Engineer: The site on this DUF7716 domain-containing protein from Oscillospiraceae mixes greasy side chains with acidic ones, across loops, a strand and a helical stretch. How does a nanobody cover the former while satisfying the latter? Both chains are numbered sequentially.

The target is: MENMQITTIKDALINAPNLLWSDSLFLPDTLIWELETKAVICDPDDVESEDDEIPQIAKEMGLPLSIGIQDIQQVMDNARQQVEDCSIEQLFEAFLYYYDNDAFIEF

The starting nanobody is: EVQLVESGGGLVQAGGSLRLFCAASGFTLKRAAAAWLRQAPGKRREWVALILRANSTEYADSVKDRFTISRDNAKNTVSLQMNSLKPEDTAIYFCARITPTGSILWGQGTQVTVSS

Backbone model:
């Protein structure tokens, strides 16, 4: 419980360097994601039973999808290597591209 | 290059069944939101069925309980099972992949014709 963080996609991308690499960002199963989309950061292995696939907070908030914080950190680093002073819109584009393609965007 | 290719369309009698397939190449449908839409002659393209990234499904009222959308990750396909077909279901059916930003990749469409 104490190791969970309710957040937005925007704040997760901005704060990625300060997040724990072994956590995951949990996301809603909605058609569209936006920067203000609510999400949760927590330990993906912090489940109530071995039959549970995701943490209780993620289930309670309806957040069945996830991506590892280490992956987000790598995506943000890659974007910043290509574009100095990336805007949040560029970081978001890179994040979504990675989620869809399992590959880094090329600007 | 990425693309979607529909198949399974054809001529069928009213009350019959047909299964459409949508195959993806150049990308995976495993984590994608996908949809079927249709366009009858002289009409606007209308939404038919949607499968979300965690496999929740939604249907237009006109096809609810008759059509079923499903995903096959092993074949990298999405399909539409169409039962109890009516002449009103006659249309070109399109498969679509929808990104989280709302960008849409369309297939070429497949014709379904339901005769009375």
């Amino acid at each position: 419980m104490e190791n969970m963080q309710i957040t937005t996609i925007k704040d997760a991308l901005i704060n990625a360097p300060n997040l724990l690499w072994s956590d995951s960002l949990f996301l809603p199963d909605t058609l569209i994601w936006e920067l203000e989309t609510k999400a949760v950061i927590c330990d993906p292995d912090d489940v109530e039973s071995e039959d549970d696939e995701i943490p209780q907070i993620a289930k309670e908030m309806g957040l069945p999808l996830s991506i590892g914080i280490q992956d987000i950190q790598q995506v943000m680093d890659n974007a910043r290597q290509q574009v100095e002073d990336c805007s949040i819109e560029q970081l978001f584009e890179a994040f979504l591209y990675y989620y869809d393609n399992d590959a880094f965007i090329e600007f | 290059e990425v693309q979607l290719v529909e198949s399974g369309g054809g001529l069928v009698q009213a009350g019959g069944s047909l299964r459409l397939f949508c195959a993806a190449s150049g990308f995976t449908l495993k984590r994608a939101a996908a949809a079927w839409l249709r366009q009858a002659p002289g009409k606007r393209r209308e939404w038919v069925a949607l499968i979300l990234r965690a496999n929740s499904t939604e249907y237009a009222d006109s096809v609810k309980d008759r059509f079923t959308i499903s995903r096959d990750n092993a074949k990298n396909t999405v399909s539409l099972q169409m039962n109890s077909l009516k002449p009103e279901d006659t249309a070109i059916y399109f498969c679509a992949r929808i990104t989280p930003t709302g960008s849409i990749l369309w297939g070429q469409g497949t014709q379904v014709t339901v005769s009375s």

Analyst: All structures and binding outcomes here are predictions, untested by experiment. Initially, the binder's CDR2 meets target D29, T30, L31, P64 and L65. CDR3 reaches target L31, W33, L96 and D100, and CDR1 reaches target Y99 and D102.

Engineer: What does L52Q do in CDR2?

Analyst: It ranks lower than the start. Leucine rests against target D29 and L31, whereas the glutamine variant cannot be placed reliably, so no new contacts explain the drop.

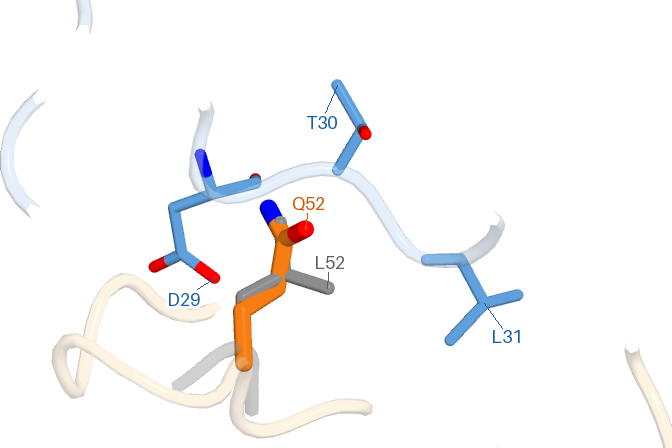
L52Q beside target D29, T30 and L31, with the old side chain gray, the new one orange and target residues blue. These views use one predicted model apiece and draw its polar contacts as dashes; some don't hold up in repeat predictions, and the text doesn't count them.

Engineer: And a ring there, L52H?

Analyst: That is also a poorer predicted binder. Its pose is uncertain, leaving it unclear whether histidine replaces leucine's contacts. The start remains the current lead.

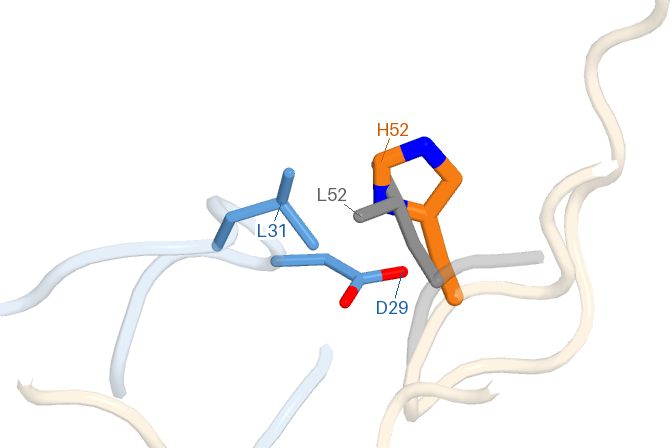
L52H with target D29 and L31.

Engineer: What about L52F+T101I, spanning CDR2 and CDR3?

Analyst: The rank is about the same, and neither swap is kept. Phenylalanine retains target D29 and L31, and isoleucine meets target L96 as threonine does. Binder L50 gains contact with target L31 while binder I98 loses it, perhaps an even trade.

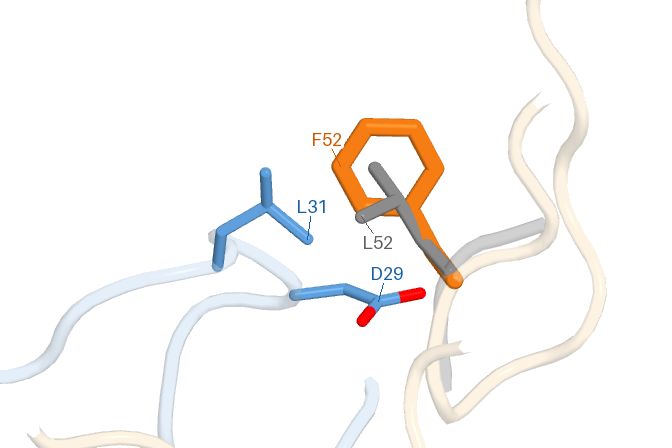
L52F with target D29 and L31.

Engineer: How does T101S fare?

Analyst: It is superior by the score and becomes the current lead. Threonine lies against target L96, while serine, a methyl group smaller, only grazes target I32 and L96. Reduced contact doesn't itself explain the gain.

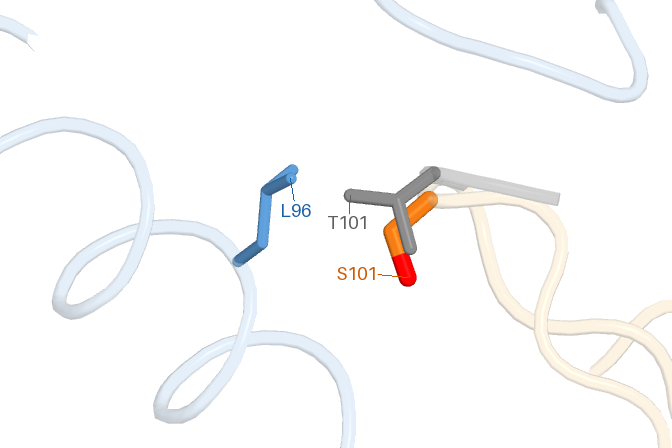
T101S with target L96.

Engineer: Suppose two side chains shrink, with L52V+I98V?

Analyst: The predicted effect is strongly negative. Both original residues touch target L31, and the variant has no trustworthy pose. Shortening both may uncover that leucine, but the blame can't be apportioned.

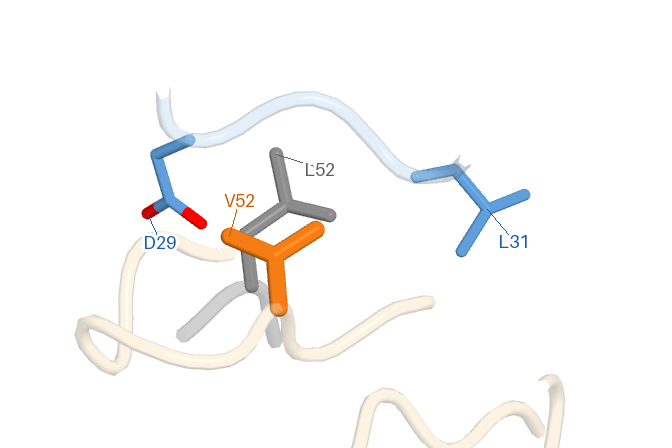
L52V with target D29 and L31.

Engineer: What happens with N55A in CDR2?

Analyst: The score hardly moves, so asparagine stays. Both residues merely brush target D29, suggesting that the amide contributes little.

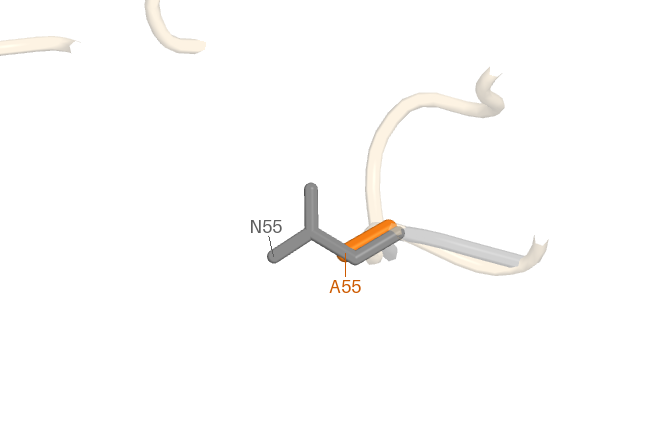
N55A, with no target residue near enough to draw.

Engineer: How about R31W+S101I, in CDR1 and CDR3?

Analyst: That ranks far lower, with no dependable pose. In the current lead, binder R31 lies against target Y99, hydrogen-bonds to its backbone and forms a salt bridge with target D102, while binder S101 makes only glancing contact. Tryptophan cannot supply that charge, but the added bulk of isoleucine could also matter.

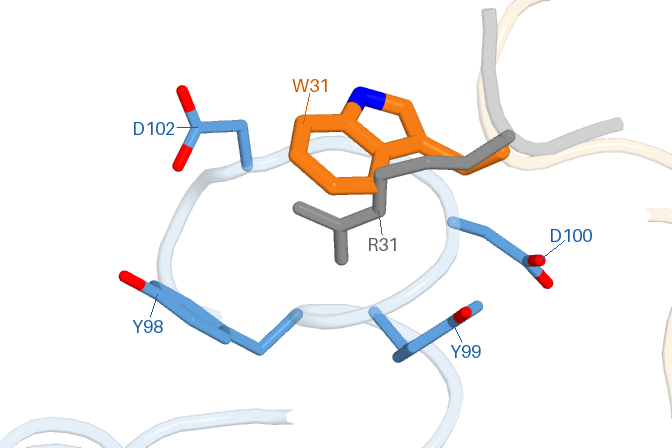
R31W with target Y98, Y99, D100 and D102.

Engineer: And A33T+P100E, in those same loops?

Analyst: The pair is predicted to destabilize the complex greatly, and its placement is uncertain. Binder A33 only skims target L31, but binder P100 sits against target W33 and shares a backbone hydrogen bond with it. Glutamate may be unwelcome near that ring and the acidic target D100, though neither swap is isolated.

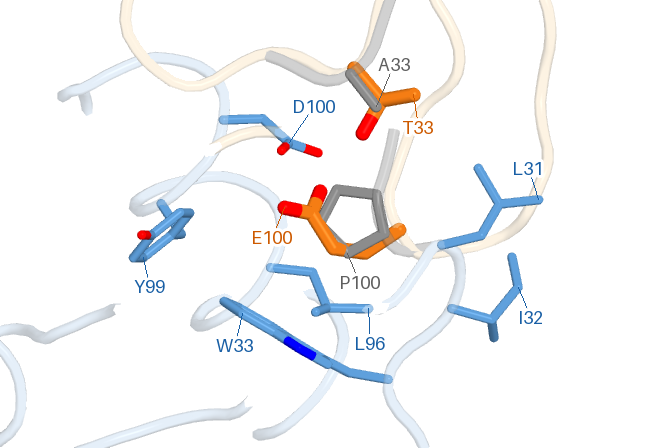
P100E and A33T with target L31, I32, W33, L96, Y99 and D100.

Engineer: What does P100L do?

Analyst: It gives a much better predicted binder, now the current lead. Leucine preserves both interactions with target W33 and adds contact with target L96, Y99 and D100. Its backbone also hydrogen-bonds to target D100. The gain plausibly comes from fuller nonpolar packing and from the backbone NH that proline lacks.

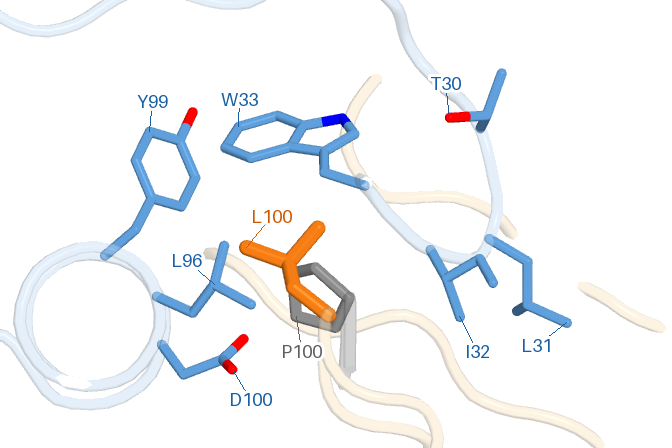
P100L with target T30, L31, I32, W33, L96, Y99 and D100.

Engineer: Back in CDR2, what about R53S?

Analyst: It is far inferior by the score. Serine keeps the backbone hydrogen bond to target D29 and the contact with target L65, but loses arginine's hydrogen bonds to the backbone of target T30 and L31. Binder A54 also leaves target P64, while binder L100 picks up target I32. Serine is probably too short to bond where arginine does.

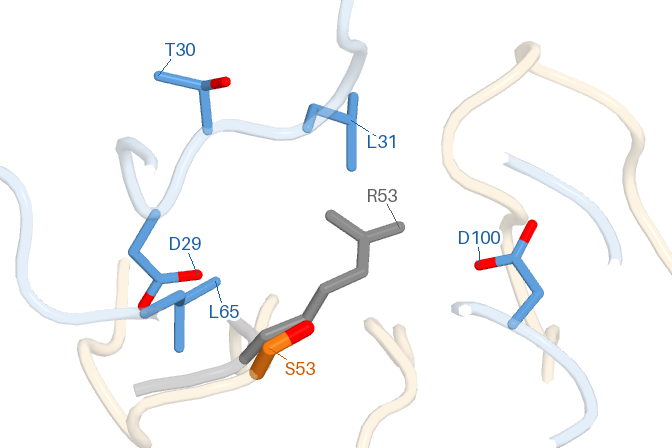
R53S with target D29, T30, L31, L65 and D100.

Engineer: Does a positive charge, L52K, change things?

Analyst: The predicted effect is roughly neutral, and leucine stays. Lysine exchanges packing against target D29 and L31 for a hydrogen bond to the D29 backbone, and binder I98 loses target L31. The new bond may offset the lost packing.

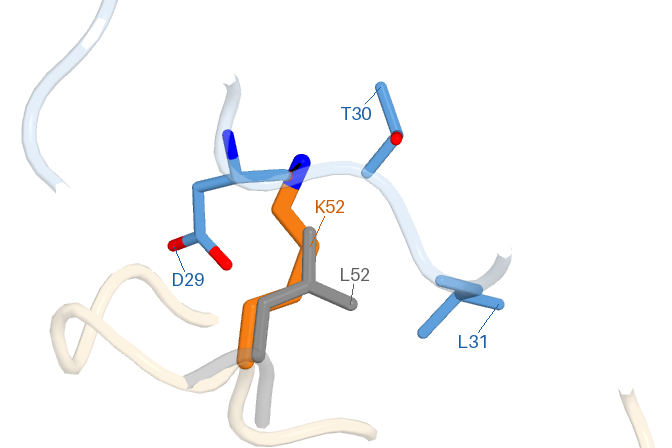
L52K with target D29, T30 and L31.

Engineer: And leucine's isomer, L52I?

Analyst: This variant ranks lower. Isoleucine holds target D29 but loses target L31, despite which binder S56 and R97 gain hydrogen bonds to target D29 and N101, respectively. Since lysine gives up L31 without a penalty, that loss alone can't explain the result. Branching close to the backbone may fit poorly.

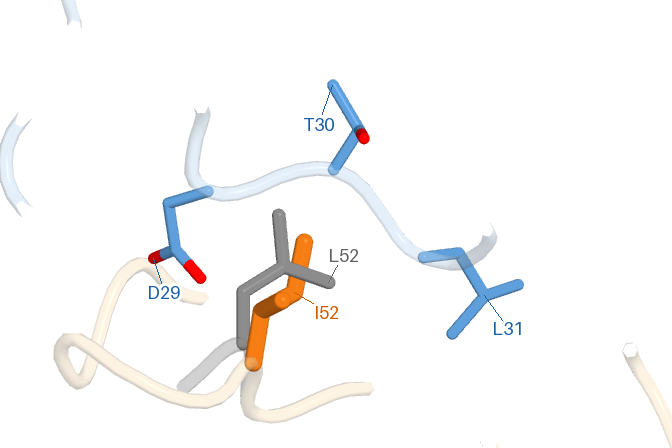
L52I with target D29, T30 and L31.

Engineer: What about R53L?

Analyst: It is a much poorer predicted binder. Like serine, leucine retains target D29 and L65 but lacks the bonds to the backbone of target T30 and L31. Binder L100 also loses its packing against target L96 and D100. Both swaps suggest that the position needs a long hydrogen-bond donor.

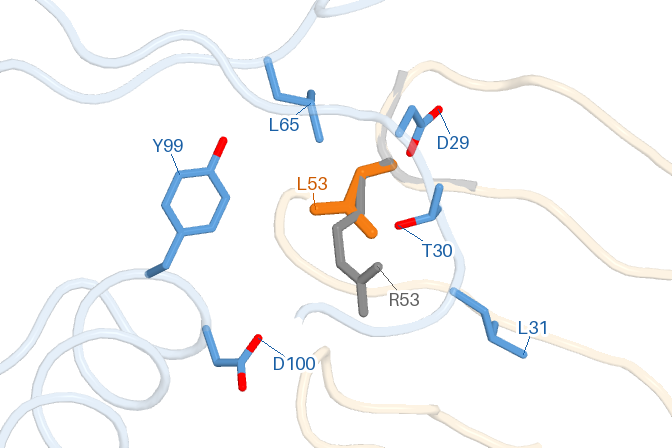
R53L with target D29, T30, L31, L65, Y99 and D100.

Engineer: How do aromatics in CDR2 and CDR3, L52Y+T99F, fare?

Analyst: Together they are predicted to stabilize the complex, and both enter the current lead. Tyrosine keeps leucine's contacts with target D29 and L31. Phenylalanine settles against target D100, where threonine only grazes target L31, I32 and D100. Binder R97 gains a salt bridge to target D100 and a hydrogen bond to its backbone. These may explain the gain, but neither swap can be credited alone.

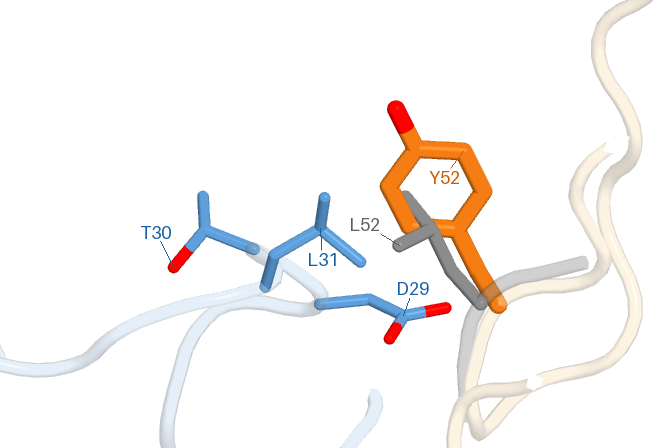
L52Y with target D29, T30 and L31.

Engineer: What does R31K do in CDR1?

Analyst: It ranks about level, so arginine remains. In the current lead, binder R31 just brushes target Y99. Lysine forms a salt bridge with target D102 without a clear predicted benefit, suggesting this contact is peripheral.

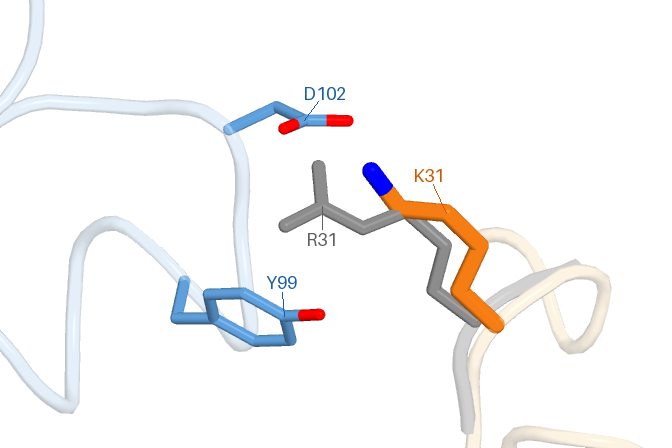
R31K with target Y99 and D102.

Engineer: And N55S?

Analyst: The score is essentially unchanged, and the swap is dropped. Serine, like asparagine and alanine, scarcely reaches target D29, so this position seems to matter little.

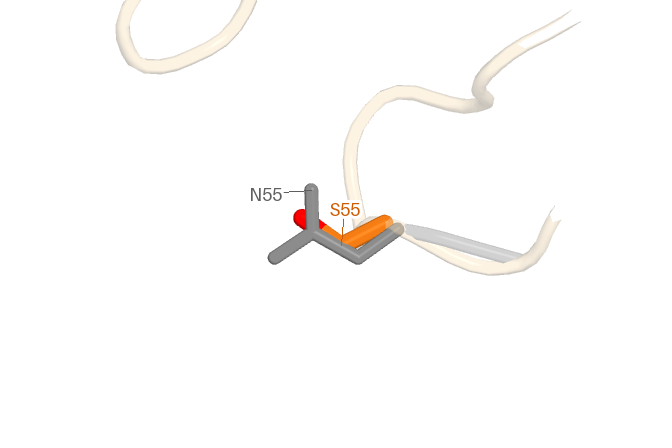
N55S, with no target residue within drawing range.

Engineer: What about a larger side chain in CDR3, L100Y?

Analyst: The predicted effect is heavily negative. Tyrosine keeps packing against target W33, L96, Y99 and D100, adds target L31 and I32, and hydrogen-bonds to the target T30 backbone. Binder Y52 also gains target T30. However, the backbone-to-backbone bond with target W33 gives way to a different hydrogen bond with that residue. The ring may be too large to preserve the backbone pairing, despite its wider contact.

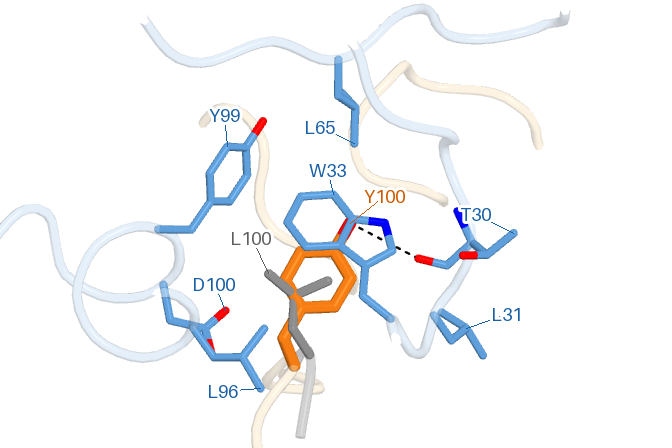
L100Y with target T30, L31, W33, L65, L96, Y99 and D100.

Engineer: Which design comes out best overall?

Analyst: The one carrying L52Y+T99F+P100L+T101S. It ranks far above the start, with a confidently predicted interface.

Its sequence is: EVQLVESGGGLVQAGGSLRLFCAASGFTLKRAAAAWLRQAPGKRREWVALIYRANSTEYADSVKDRFTISRDNAKNTVSLQMNSLKPEDTAIYFCARIFLSGSILWGQGTQVTVSS

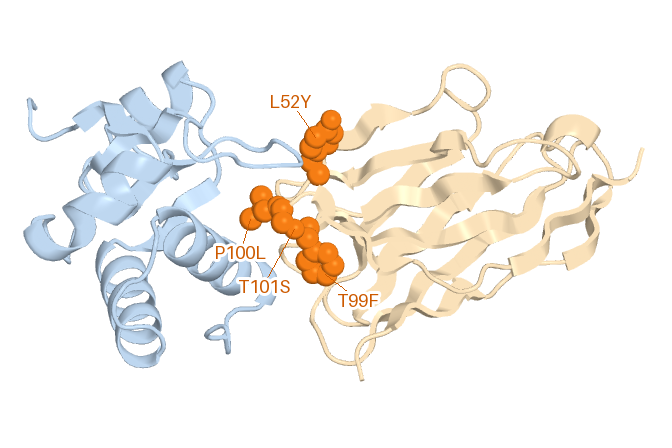
The whole final complex, with the target pale blue, the binder pale orange and side chains that differ from the start as orange spheres.

Engineer: So what does this target want from a binder?

Analyst: The predictions favor two anchors. One is arginine at binder position 53, bonding to the backbone of target T30 and L31 and, in the final design, forming a salt bridge with target D100. The other is leucine at binder position 100, nestled among target W33, L96, Y99 and D100 with its backbone paired to W33.

Around them, binder L50, Y52 and I98 cover target L31, binder A54 meets target D29 and P64, and binder R97 and F99 engage target D100. Tyrosine at 52 and phenylalanine at 99 are supported only as a pair. Serine is favored over threonine at binder 101, while binder 55 accepts alanine or serine.

The predictions argue against serine or leucine at binder 53, tyrosine or a return to proline at 100, and glutamine, histidine or isoleucine at 52. They also disfavor L52V+I98V, R31W+S101I and A33T+P100E as pairs. Above all, they favor packing that leaves the hydrogen bonds to the target's backbone intact.